A binder to this PrtN family pyocin activator from Pseudomonadota faces a mixed surface. It must cover hydrophobic side chains on the target's helices while accommodating polar backbone and charged groups in the adjoining loops and strands, which are costly to bury without a partner.

Target sequence: MSISLREAFLDAILDGTLGKGLLVTRQEVIALFPGFSENYKKVFLSNSEMSTATHSPTYKKFTQRVSDGIYRVHPQVLVERLSEREQQLAG

Starting minibinder, 64 residues: QSLAEGFKGFSDKTIADTLNNLLRLFQIGSPAMKAQVKDVFGEDLDSDYFDELIAAKIKIVKSL

Modelled complex:
């Protein structure tokens, strides 16, 4: 089983290979994840964008657009992913 | 600041919750994650004053 783009994306941020100040670009997503289709990568950040009426992330909606092609990842999903990884290692 | 603009229109509680999650990532994260969180705050982080830091950042966001 391969991991999802969401998992690969969050893991790359946690490992320090992606992002600066939790800001990530569309071009970085396209460049770093060659196992996924170009169309999926191109829209991944925007499809994960939280609505302006929603102030808490969900599993599917966890980025915030700060400028064209630049998104901030909500830290709650990074905390949750780190906990998931720690459970998997302990297990 | 870009952090302040990202929070435009959010309640104090939402801002505080998000900043607390960032500080949790700083406390439990790898050195790389700690560096990313430090970049968001724009300063060195010391767990002894996280509450004061959060309050100060909320004031900055609200003043914009």
């Amino acid at each position: 089983m391969s991991i999802s783009l969401r998992e690969a994306f969050l893991d790359a941020i946690l490992d320090g290979t992606l992002g600066k100040g939790l800001l990530v670009t569309r071009q970085e997503v396209i460049a770093l994840f060659p196992g996924f289709s170009e169309n999926y990568k191109k829209v991944f950040l925007s499809n994960s964008e939280m609505s302006t009426a929603t102030h808490s992330p969900t599993y599917k909606k966890f980025t915030q657009r700060v400028s064209d092609g630049i998104y901030r990842v909500h830290p709650q999903v990074l905390v949750e992913r780190l906990s998931e990884r720690e459970q998997q290692l302990a297990g | 600041q870009s952090l302040a603009e990202g929070f435009k229109g959010f309640s104090d509680k939402t801002i505080a919750d998000t900043l607390n999650n960032l500080l949790r990532l700083f406390q439990i994260g790898s050195p790389a994650m700690k560096a990313q969180v430090k970049d968001v705050f724009g300063e060195d982080l010391d767990s002894d004053y996280f509450d004061e830091l959060i309050a100060a950042k909320i004031k900055i966001v609200k003043s914009l």

All structures and binding changes here are computed, not measured. Target residues are always labelled as such, and all others belong to the binder.

## Mutant 1: F10Y+L22Y

F10Y+L22Y seems to help predicted binding over the starting design, which cannot be placed reliably on the target. Loop residue Y10 rests against target H55 and hydrogen-bonds to target Q64, while Y22 in helix 2 covers target L22 and P75. The added hydroxyl at 10, the ring at 22, or both may settle the binder. This mutant becomes the running best.

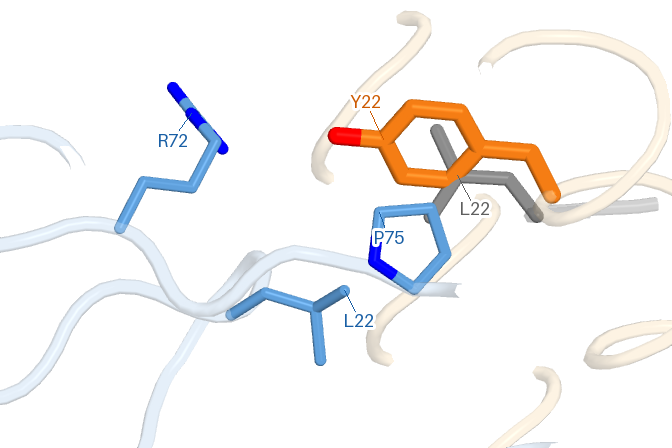
L22Y beside target L22, R72 and P75, with the old side chain gray, the new one orange and target residues blue. Dashes in these pictures mark polar contacts in a single prediction; the text counts only contacts that most of the models share.

## Mutant 2: G29A+A32E

Compared with the running best, G29A+A32E shows a loss of predicted affinity. Loop residue G29 grazes target L82, and A32 in helix 3 grazes target D15 and G16, but the mutant has no dependable placement. The loop may need glycine's flexibility, or target D15 may repel the new glutamate.

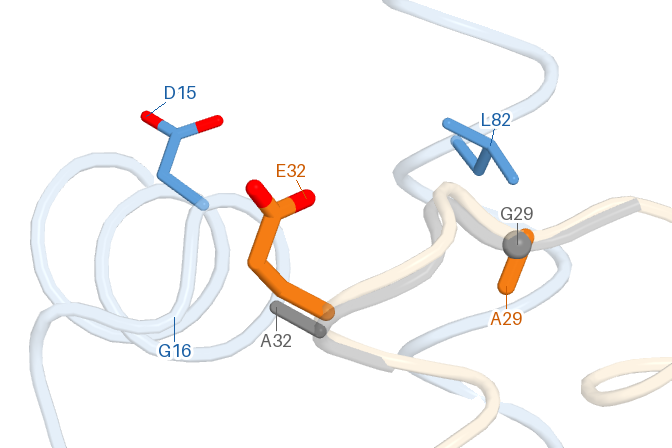
G29A+A32E with target D15, G16 and L82.

## Mutant 3: Q36I+D39W

Modelled binding by Q36I+D39W falls far behind the running best. In helix 3, Q36 hydrogen-bonds to the backbone of target L18, G19 and L22, and D39 forms a salt bridge with target K20. Neither hydrophobic replacement can reproduce those interactions, which may explain why no clear binding mode emerges.

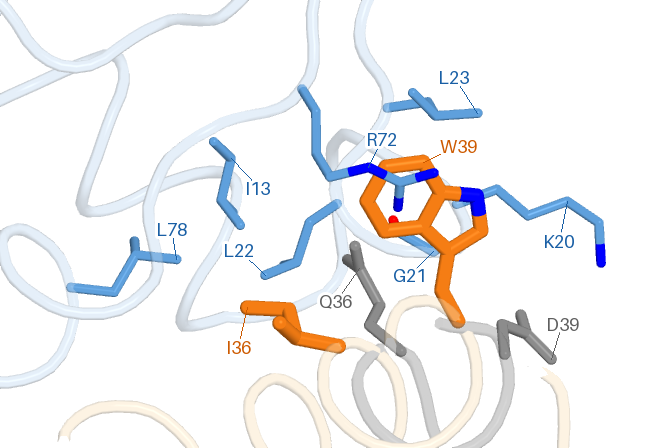
Q36I+D39W overlaid on the earlier pose, near target K20, G21 and L22.

## Mutant 4: Y22R+D39E

Y22R+D39E appears to hurt predicted binding severely, leaving the binder's position uncertain. Arginine puts a charge where Y22 covers nonpolar target L22 and P75. Glutamate keeps the charge that pairs D39 with target K20, so the lost ring is the likelier cause, although it is not tested alone.

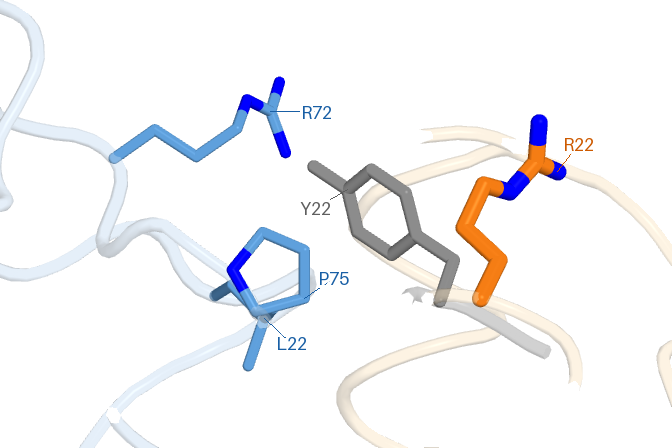
Y22R overlaid on the earlier pose, near target L22, R72 and P75.

## Mutant 5: N21S+D39N

Against the running best, N21S+D39N shows essentially no change in computed affinity and is not kept. In helix 2, serine retains asparagine's contacts with target P75 and Q76. N39 gives up the salt bridge and only skims target K20 and G21, while Q1 and M33 lose some packing. The bridge seems dispensable, perhaps because water competes for both charges.

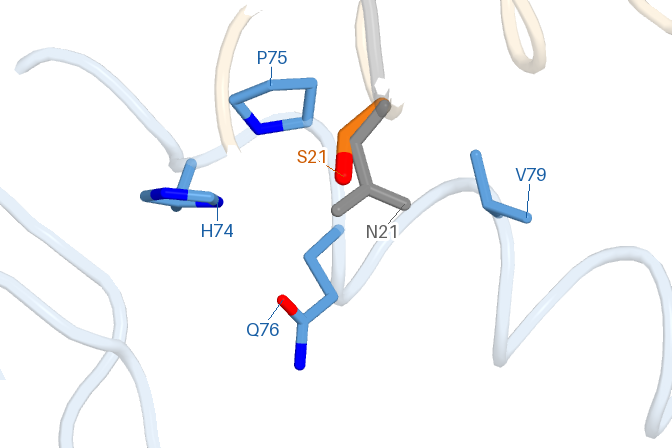
N21S with target H74, P75, Q76 and V79.

## Mutant 6: R24I+V40L

Predicted binding by R24I+V40L trails the running best. Position 24 in helix 2 contacts target V79 either way. In helix 3, V40 fits against target G21 and L22, whereas L40 only brushes them, and Q36 loses its bonds to target L18 and G19. The longer leucine may unseat this helix from the target loop.

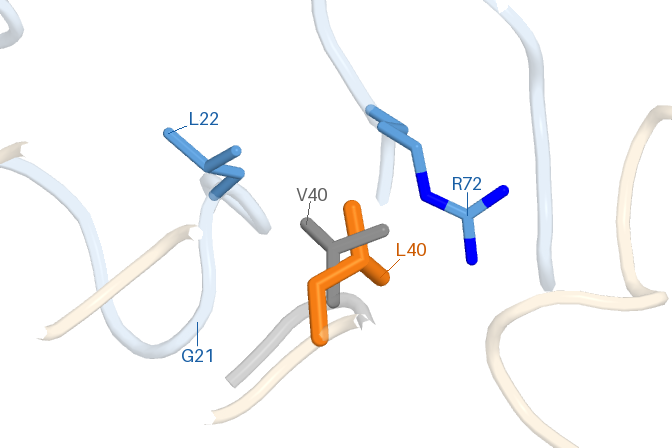
V40L with target G21, L22 and R72.

## Mutant 7: T14E+Q36K

T14E+Q36K seems to weaken modelled binding. In helix 2, E14 keeps threonine's packing against target H55 and adds a hydrogen bond to it. K36 trades glutamine's backbone network for a bond to the backbone of target G21, and G6 and Y10 lose their bonds to target Q64. Lysine's side chain only donates hydrogen bonds, so it may poorly replace an amide that also accepts them.

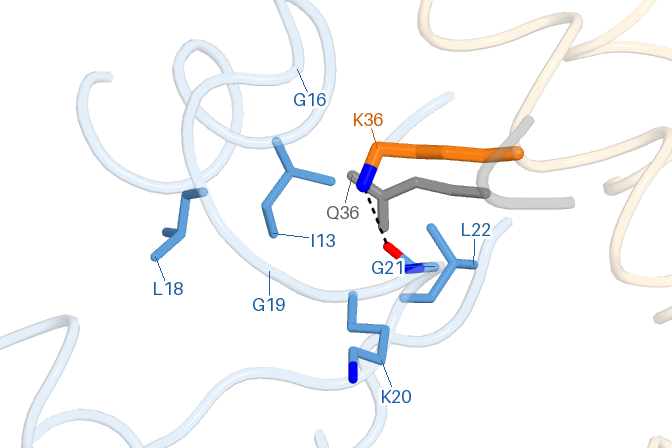
Q36K with target L18, G19, G21 and L22.

## Mutant 8: G6E+T14E

Relative to the running best, G6E+T14E gains predicted affinity. In helix 1, E6 keeps glycine's backbone hydrogen bond to target Q64, adding packing against target V66 and a salt bridge with target R72. E14 bonds to the backbone of target H55, and Y10 gains packing against target Q64. Since T14E also occurs in the preceding mutant, G6E is a plausible but unproven source of the gain. Both substitutions are carried forward.

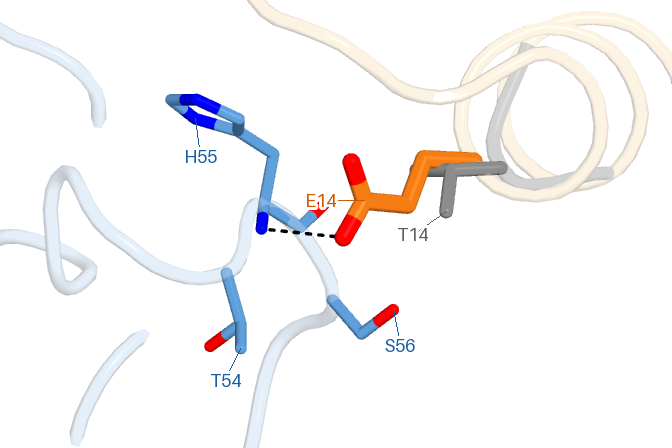
T14E with target T54, H55 and S56.

## Mutant 9: E14N+Q36Y

Computed binding by E14N+Q36Y lags far behind the running best. N14 loses the bond to the backbone of target H55 and makes only glancing contact. Y36 lies against target G21, L22 and L23 without glutamine's hydrogen bonds, and E6 and Y10 lose contacts with target Q64. Aromatic packing probably cannot repay the lost polar interactions.

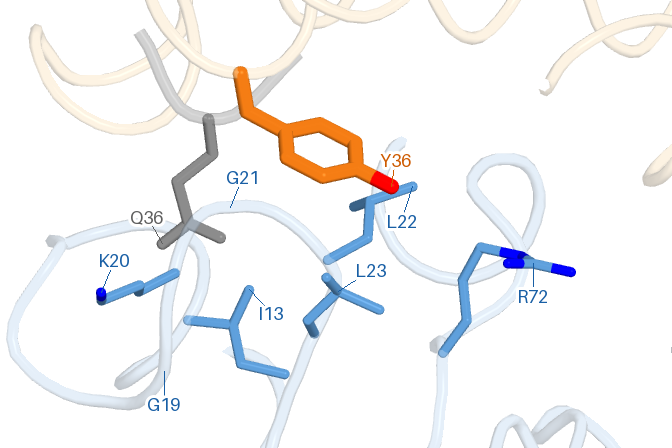
Q36Y with target G19, G21, L22 and L23.

## Mutant 10: I28L+S30D

I28L+S30D looks neutral for predicted binding and is not kept. In helix 2, L28 meets target L82 more loosely than isoleucine does, and loop residue D30 lacks serine's bond to the backbone of target L14. These contacts may matter little, or a new bond from E14 to target H55 may compensate.

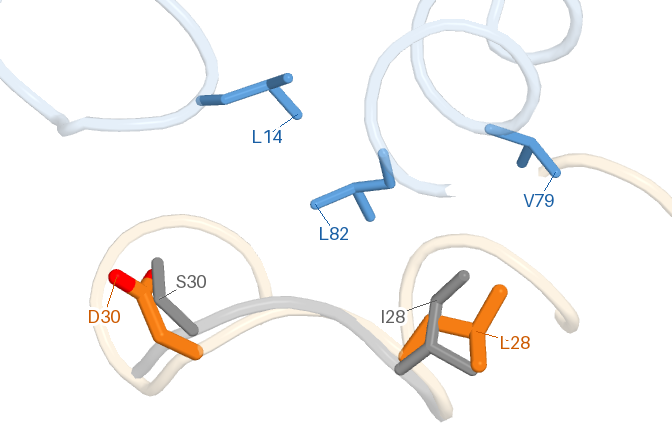
I28L+S30D with target L14, V79 and L82.

## Mutant 11: N21L+Y22F

Compared with the running best, N21L+Y22F shows a large loss of expected affinity. N21 and Y22 both contact target P75, but the mutant cannot be placed reliably. Each substitution removes a polar group at similar size. Neither original residue shows a hydrogen bond to the target, so the contacts do not explain the loss.

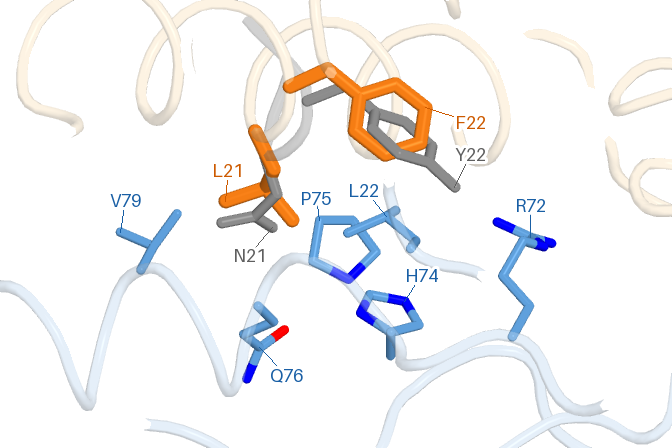
N21L+Y22F with target L22, P75 and Q76.

## Mutant 12: E6W+N21V

Modelled binding by E6W+N21V falls short of the running best. V21 preserves the contacts with target P75 and Q76. W6 bonds to target Q64 and spreads over target R72 and H74, but the salt bridge disappears and Y10 parts from target Q64. The bulky ring may cost more than it adds.

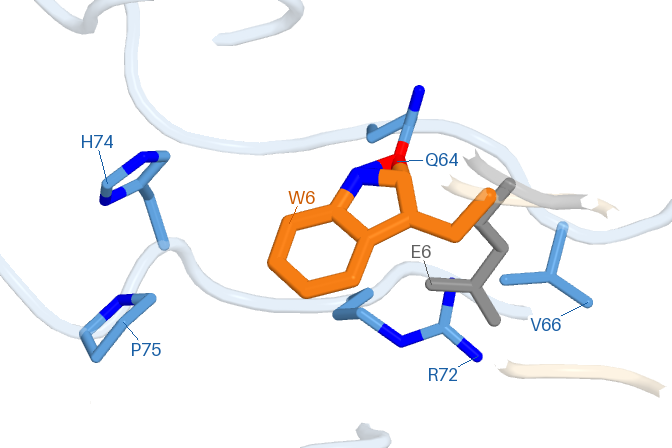
E6W with target Q64, V66, R72 and H74.

## Mutant 13: N21S+S47E

N21S+S47E appears to leave predicted binding about the same and is not kept. S21 again lies against target P75 and Q76, and loop position 47 makes no lasting target contact as either residue. Although V40 loses contact with target L22, serine again seems tolerated at 21.

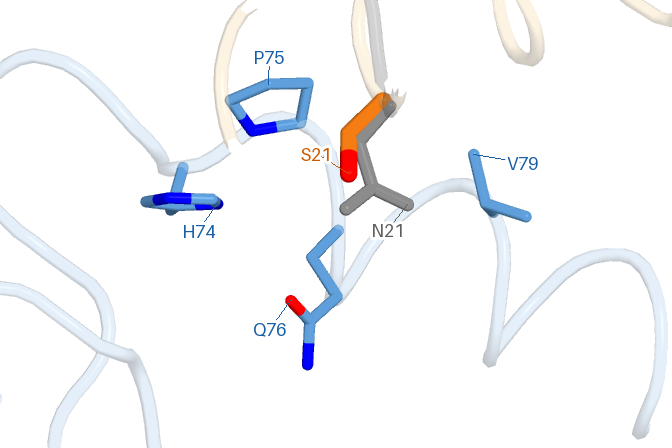
N21S beside target P75, Q76 and V79.

## Mutant 14: E14A+I60E

Against the running best, E14A+I60E shows a large gain in predicted affinity. A14 gives up glutamate's hydrogen bond and packing with target H55, merely brushing target T54 and H55. Position 60 in helix 4 has no stable target contact before or after, and V40 loses contact with target L22. The contacts do not explain the gain, which might reflect less charge burial at 14 or an effect of E60 on the fold. Both substitutions are carried forward.

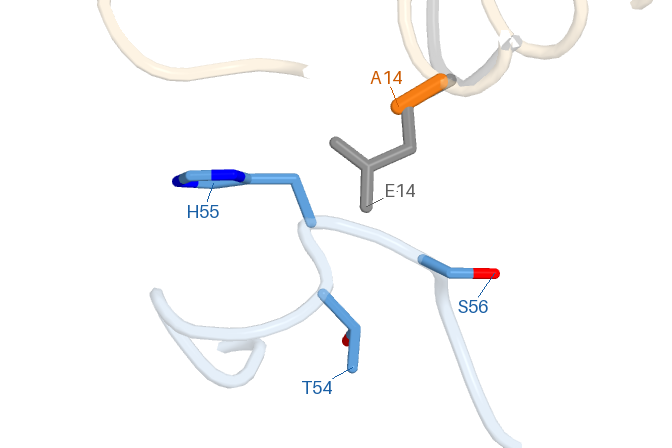
E14A with target T54, H55 and S56.

## Mutant 15: G9T+V40N

Computed binding by G9T+V40N trails the running best. Loop residue T9 turns glycine's faint contact with target H55 into a hydrogen bond. N40 stays against target G21, adding bonds to its backbone and to target R72. These new bonds may not repay the cost of stripping water from polar groups or restricting the loop.

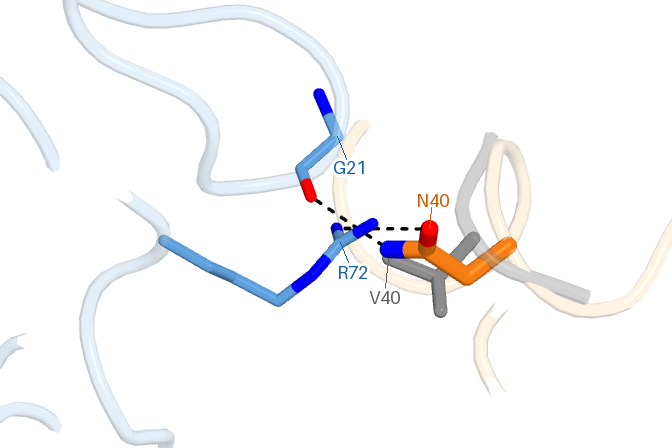
V40N with target G21 and R72.

## Mutant 16: Q36V+V40W

Q36V+V40W seems to damage predicted binding badly, and no reliable complex emerges. Valine cannot supply the hydrogen bonds from Q36 to the target loop, and tryptophan is probably too large for the place V40 occupies against target G21.

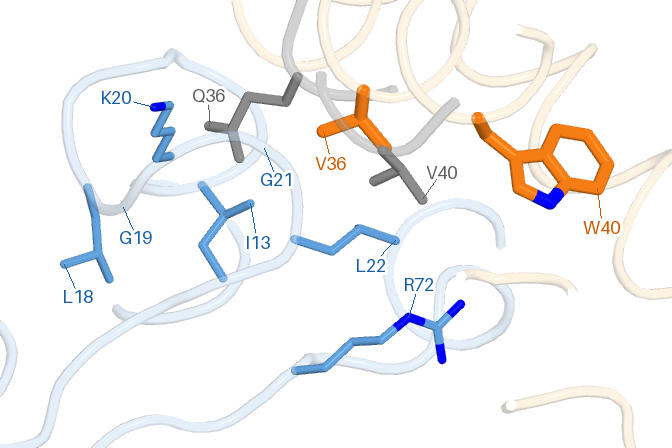
Q36V+V40W with target L18, G19, G21 and L22.

## Mutant 17: E6L+N21F

Relative to the running best, E6L+N21F suffers a large loss of modelled affinity. L6 touches target R72 without a salt bridge and lacks glutamate's contacts with target Q64 and V66. F21 extends the packing at target P75 and Q76 to target V79. The losses at 6 may outweigh this, or the ring itself may fit poorly.

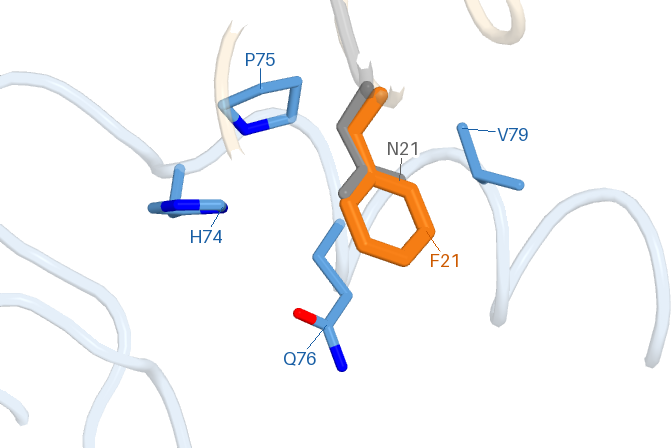
N21F with target H74, P75, Q76 and V79.

## What the target favors

The best design overall is mutant 14, which carries G6E+F10Y+T14A+L22Y+I60E relative to the start. It is predicted to bind far better than the start, through a confidently modelled interface.

Final sequence: QSLAEEFKGYSDKAIADTLNNYLRLFQIGSPAMKAQVKDVFGEDLDSDYFDELIAAKIKEVKSL

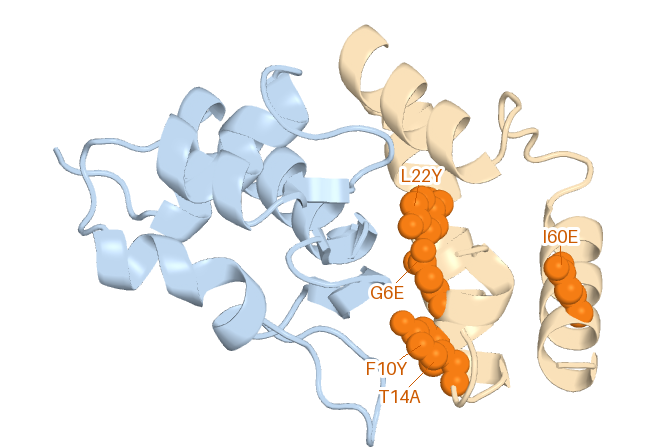
The final complex, with the target pale blue, the binder pale orange and side chains that differ from the start as orange spheres.

The predictions favor nonpolar packing flanked by well-matched polar groups. Y22, L25 and M33 together cover target I13, L14, L22, P75, L78 and V79, and T18 bonds to target H74, although of these only position 22 is varied. The preferred polar partners are glutamine at 36 for the backbone of target L18, G19 and L22, tyrosine at 10 for target H55 and Q64, and glutamate at 6 for target R72. Compact residues fare best elsewhere: valine at 40, asparagine or serine at 21, and alanine at 14 together with E60. The D39 salt bridge and S30 hydrogen bond appear optional.

The predictions disfavor replacing Q36 or Y22, placing hydrophobic residues at 6 or 21, and making 40 larger or polar. Because the substitutions come in pairs, each preference is an inference, and extra hydrogen bonds alone do not ensure better predicted binding.